Interviewer: How does a binder cover exposed leucines on a mostly helical surface while accommodating the positive and negative charges beside them? That is the problem posed by this bacterial TfoX C-terminal domain-containing protein.

The target sequence: MKLTEMRNIGKEMANKLHSIGITTPEELQLAGSKEAFLRLRLTHENVCLVHLYALHGAIENLDYNQLPEKTKQELKSFSDQLK

The starting minibinder, 87 residues long: HPRPLTVLTVIARENGKIKMLIRLVANPEEVWVLVFVDGELEHLIKLEPKNKKRVERILREARRKGATLSDLREAAEEILEIKREEQ

Designer: It lays a sheet across those helices, with a loop reaching along one edge. All structures and outcomes here are computed, with no experiment to confirm them. Each design makes swaps in the incumbent, the best binder so far.

Interviewer: His1 grazes target Thr43, and Trp32 rests against target Leu38, Leu42 and Leu82. What are H1G and W32Y likely to do to binding?

Designer: Likely diminish it. Gly1 has no lasting contact. Tyr32 keeps those leucines and hydrogen-bonds to target Leu82's backbone, but its smaller ring may cover them less well.

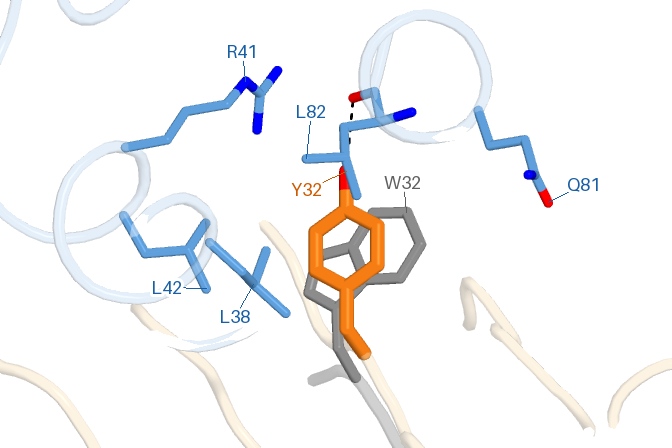
W32Y near target Leu38, Leu42 and Leu82, with the old side chain gray, the new one orange and target residues blue. Dashes in these pictures mark polar contacts in a single prediction; only those that persist from model to model count as bonds in the text.

Interviewer: Pro2 touches target Ser19 and His44, while Glu30 pairs with target Arg41 and touches Leu42. Do P2S and E30K make a weaker binder?

Designer: Yes, predicted weaker. Ser2 only brushes the target, and Lys30 keeps the leucine contact but loses the salt bridge. Either loss could matter.

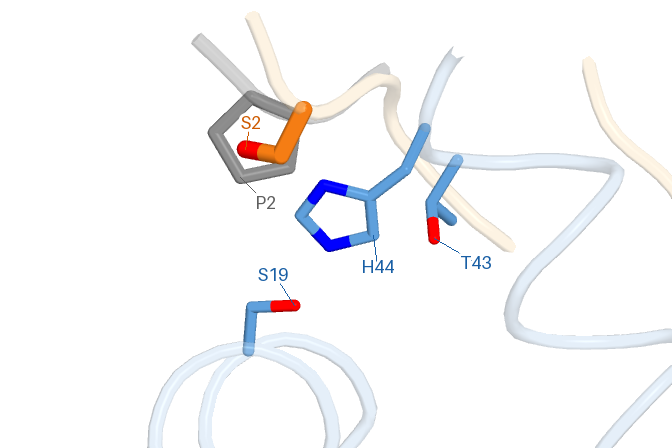
P2S beside target Ser19, Thr43 and His44.

Interviewer: Arg3 lies against target Thr43, their backbones hydrogen-bonded. Where does R3I land when E30D also shortens target Arg41's partner?

Designer: Far below the incumbent in the prediction. The backbone bond and salt bridge both disappear, and nearby packing thins. Aspartate may be too short to reach the arginine.

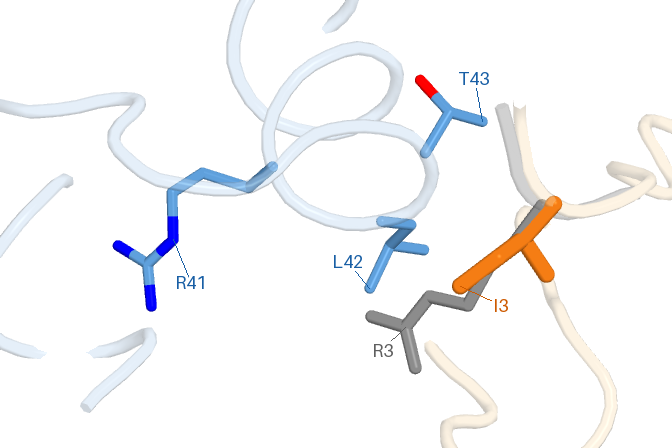
R3I beside target Arg41, Leu42 and Thr43.

Interviewer: Neither Ile18 nor Leu21 steadily touches the target. What should I18L and L21K do to binding?

Designer: Likely enhance it, so both enter the incumbent. Lys21 forms a salt bridge with target Glu35, a plausible source of the gain, although the swaps aren't separated.

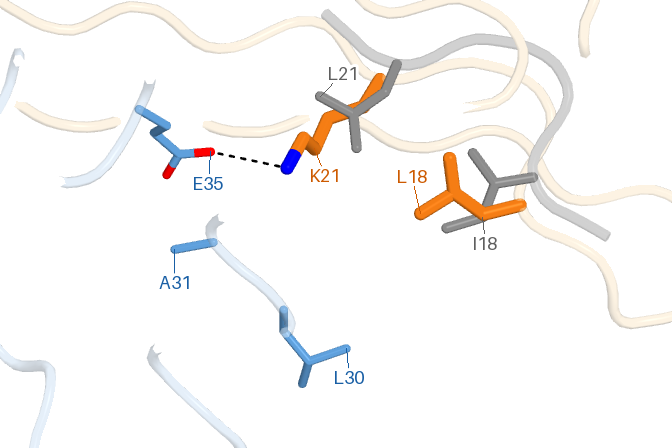
L21K and I18L with target Leu30, Ala31 and Glu35.

Interviewer: The binder's Lys17 and Lys52 also lack steady target contacts. Do K17E and K52A weaken it?

Designer: They are predicted to. Neither replacement engages the target. Binder Asn27 stops packing against target Leu42, but the contacts offer no clear explanation.

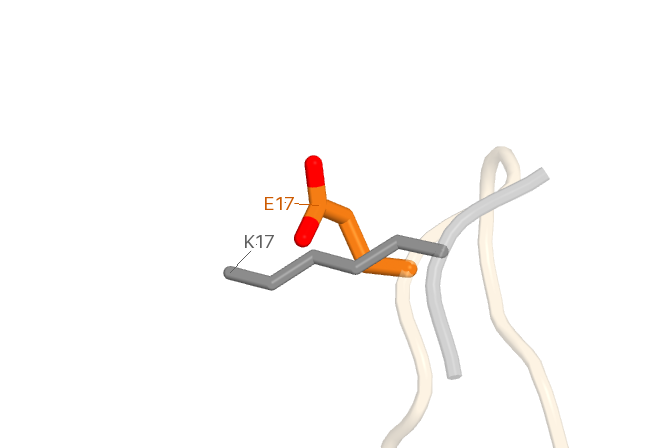
K17E, with no target residue close enough to draw.

Interviewer: Leu5 meets target Arg39, Leu42 and Thr43, and Leu44 meets target Phe78, Gln81 and Leu82. Where does a design with L5F and L44F land?

Designer: Far below the incumbent, as modelled. Phe5 now touches target Ile20 and Thr43, and Phe44 loses target Leu82. The rings may be too bulky for spaces that suit leucine.

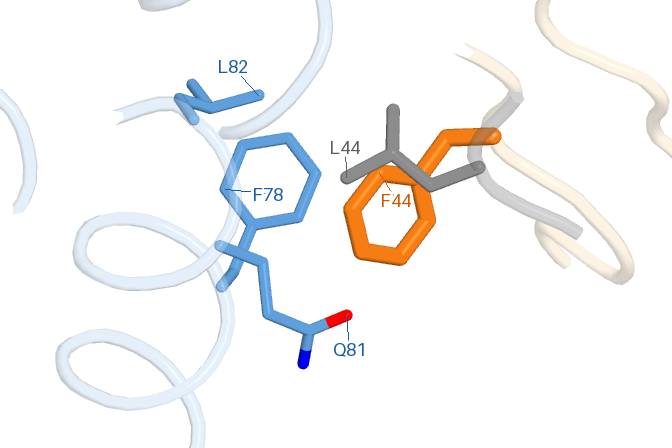
L44F against target Phe78, Gln81 and Leu82.

Interviewer: Back to Arg3, on target Thr43, and Trp32, on the target's leucines. What is R3N with W32Y likely to do?

Designer: Likely reduce binding, though both positions keep their partners. Tyrosine at 32 has now appeared in two losing designs, which suggests that tryptophan's broader ring matters.

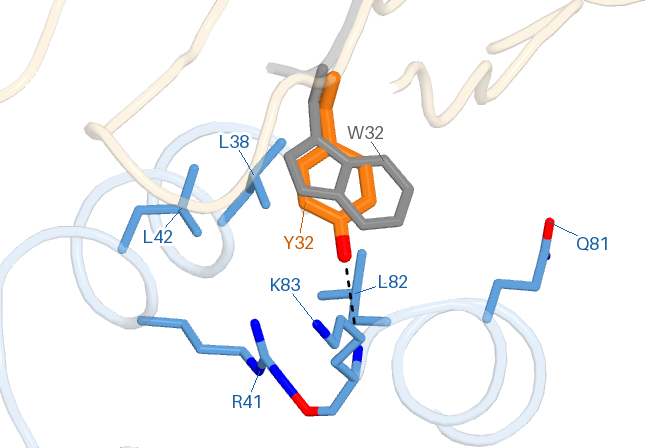
W32Y among target Leu38, Leu42, Leu82 and Lys83.

Interviewer: Beside Trp32 on that strand, Leu34 contacts target Leu38 and Phe78. Might W32S with L34H make a weaker binder?

Designer: Much weaker, by prediction, and no reliable bound arrangement emerges. Polar replacements probably leave the target's hydrophobic patch without a matching surface.

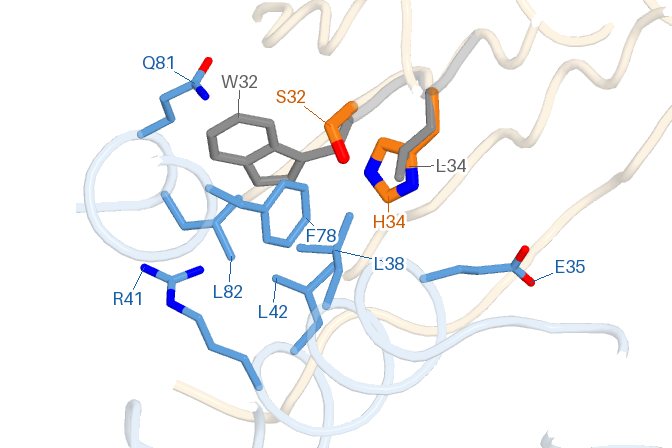
W32S and L34H laid onto the earlier design's pose, near target Leu38, Leu42, Phe78 and Leu82.

Interviewer: His1 now has no steady partner, while Asn27 touches target Leu42 and hydrogen-bonds to its backbone. Where do H1T and N27M place the design?

Designer: Its computed rank is below the incumbent's. Thr1 stays free, and Met27 touches the leucine without the hydrogen bond. Binder Arg3 also loses target Thr43, so asparagine's amide may help anchor this edge.

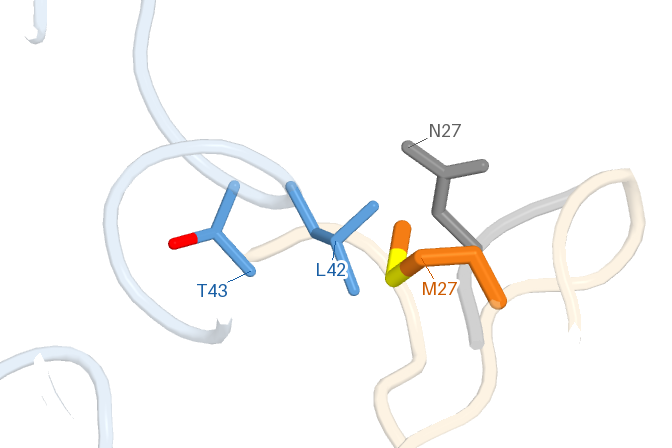
N27M beside target Leu42 and Thr43.

Interviewer: Val25 sits against target Leu38, Arg39 and Leu42, and Leu34 against target Leu38 and Phe78. What would V25I and L34S do to binding?

Designer: Likely diminish it greatly. Ile25 keeps the same neighbors, whereas Ser34 trades its packing for a hydrogen bond to target Glu35. That is probably poor compensation for lost hydrophobic burial.

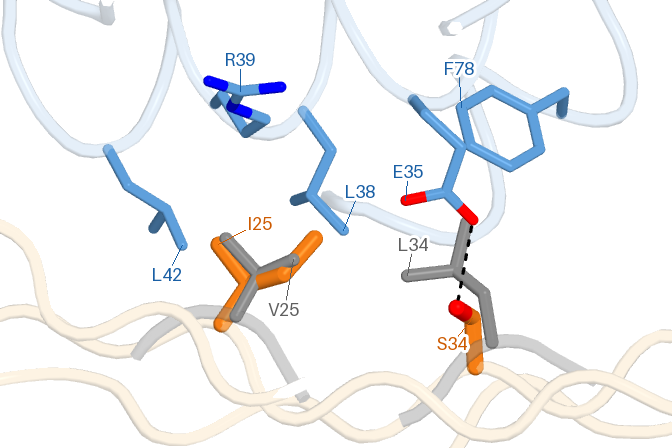
V25I and L34S with target Glu35, Leu38, Leu42 and Phe78.

Interviewer: With Arg3 on target Thr43 and Leu44 on target Phe78, Gln81 and Leu82, does combining R3N and L44F weaken the binder?

Designer: Yes, the predicted drop is large. Both positions retain their partners, so the contacts explain little. Still, both designs containing Phe44 fare very badly, hinting at an awkward fit.

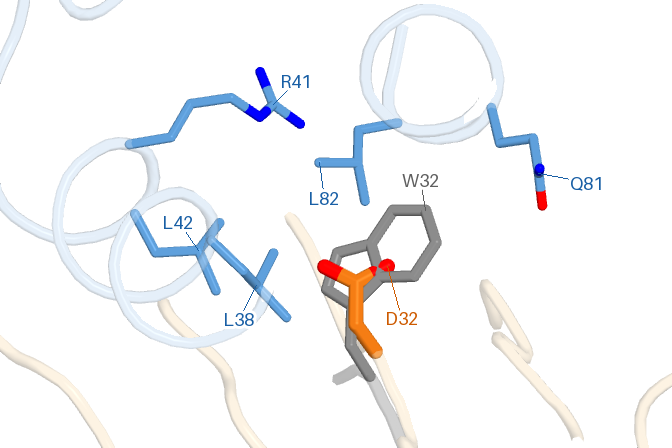
W32D near target Leu38, Leu42 and Leu82.

Interviewer: Before moving past that design, take the one that comes just ahead of it in order, made from the same incumbent. Lys21 pairs with target Glu35, and Trp32 covers the target's leucines. Where does K21M with W32D land?

Designer: Far below the incumbent, with no dependable predicted pose. Methionine cannot form the salt bridge, and aspartate would put a charge against leucines, where shedding water is probably costly. Neither this pair nor R3N with L44F is carried forward.

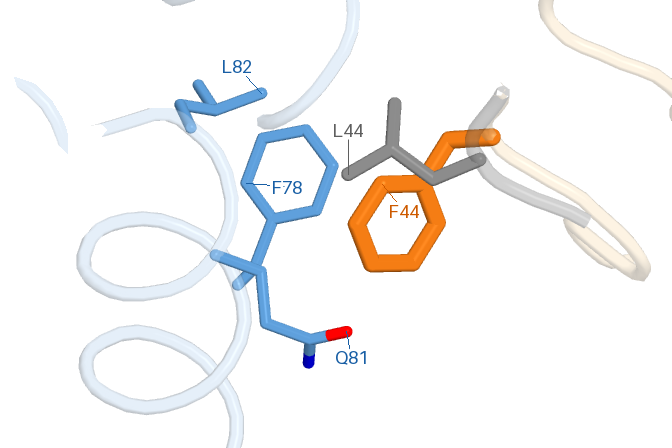
L44F beside target Phe78, Gln81 and Leu82.

Interviewer: Val25 nestles by target Leu38, Arg39 and Leu42, and Glu30 pairs with target Arg41. What are V25E and E30G likely to do?

Designer: Likely cut binding sharply, and the binder's placement becomes uncertain. Glutamate probably suits the leucines poorly despite the nearby arginine, and glycine has no side chain for a salt bridge.

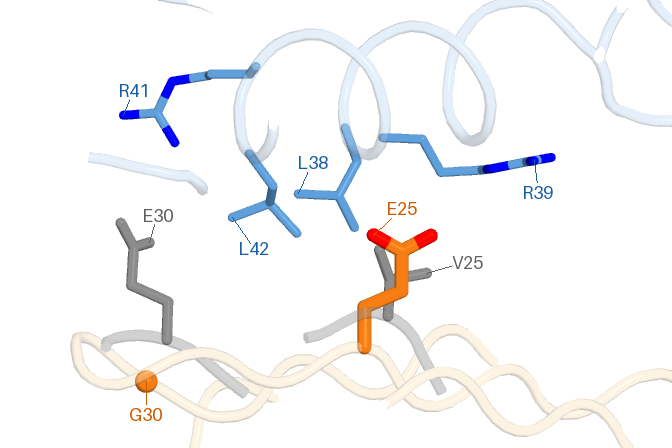
V25E and E30G with target Leu38, Arg39, Arg41 and Leu42.

Interviewer: Arg23 forms a salt bridge with target Glu35 but sits near the target's positive Arg39. Does R23K, with R3H at the contact with target Thr43, make a weaker binder?

Designer: Not weaker, just about equivalent in the prediction, so the incumbent stays. Lys23 keeps the bridge without the close like charge, while His3 keeps its packing without the backbone bond. These effects may be small, or may cancel.

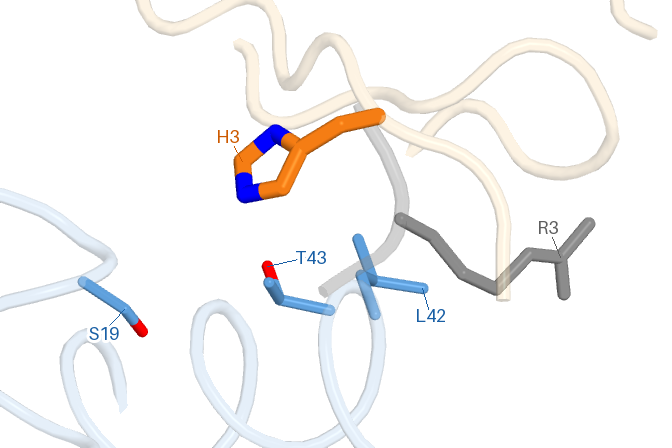
R3H near target Ser19, Leu42 and Thr43.

Interviewer: Thr9, in the binder's first strand, has no steady contact, and Arg23 still lies by target Glu35 and Arg39. Where does T9P with R23S land?

Designer: Far above the incumbent, by prediction, and both swaps are kept. Ser23 hydrogen-bonds to target Glu35, while Pro9 has no lasting partner. Binder Val7 gains target Arg39 and Leu5 regains target Ile20, though Val25 loses target Leu42. A small neutral residue may let the sheet settle closer, but proline could also be reshaping it.

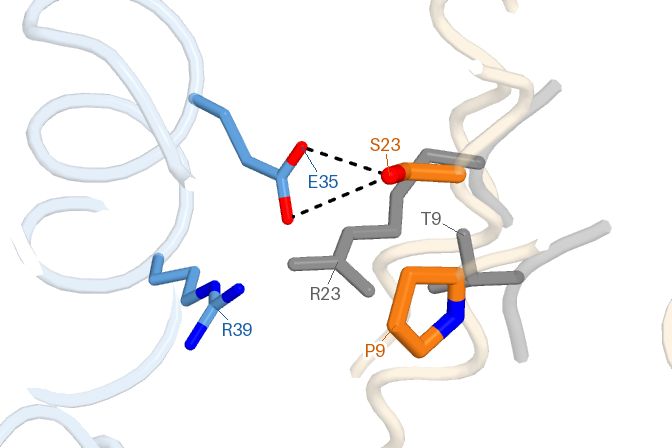
R23S and T9P with target Glu35 and Arg39.

Interviewer: Arg3 now has an additional hydrogen bond to target Thr43, and Leu18 skims target Leu30. What are R3K and L18I likely to do to binding?

Designer: Likely next to nothing, so neither is kept. Lys3 retains only the bond between backbones, and Ile18 still skims the leucine. Arginine's extra contacts appear dispensable.

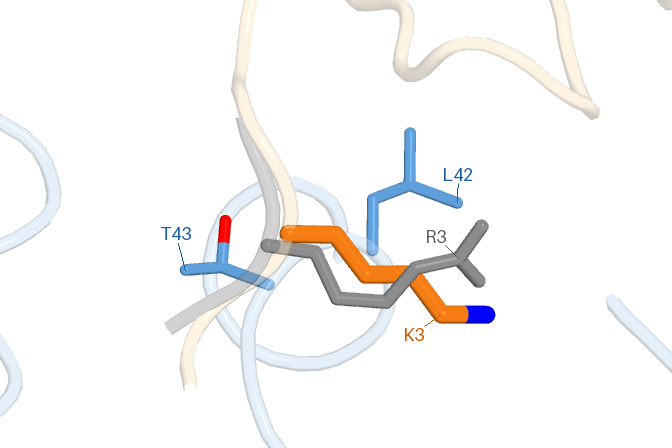
R3K beside target Leu42 and Thr43.

Interviewer: Which design is best overall?

Designer: The one carrying T9P, I18L, L21K and R23S. It is predicted to be far better than the start, with a confidently modelled interface.

Its sequence: HPRPLTVLPVIARENGKLKMKISLVANPEEVWVLVFVDGELEHLIKLEPKNKKRVERILREARRKGATLSDLREAAEEILEIKREEQ

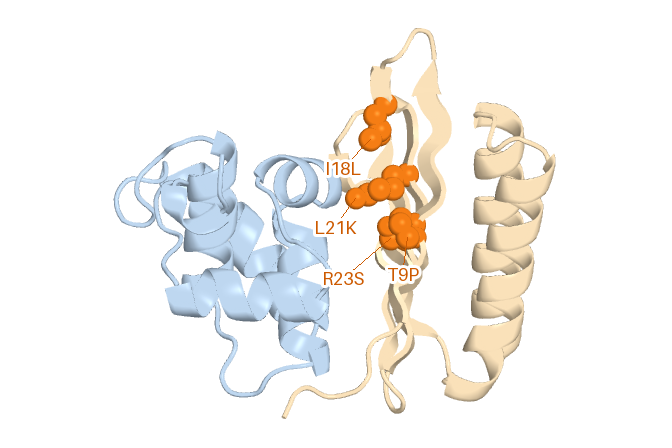
The final complex, with the target pale blue, the binder pale orange and side chains that differ from the start as orange spheres.

Interviewer: So what does this target want from a binder?

Designer: The predictions favor a hydrophobic center, with binder Val25, Trp32, Leu34 and Leu44 together covering target Leu38, Leu42, Phe78 and Leu82. That means a broad aromatic ring at 32 and aliphatic side chains around it, including Leu5 in the loop.

At the rim, they favor matched polar partners: Lys21 and a small, neutral Ser23 for target Glu35, Glu30 for target Arg41, and Asn27 for the backbone of target Leu42. Binder position 3 meets target Thr43 and seems to accept arginine, lysine or histidine.

Because the swaps come in pairs, these individual preferences are inferences. The predictions argue against polar or charged residues in the center, phenylalanine at binder positions 5 and 44, and shortening, removing or reversing the charge of the Glu30 side chain.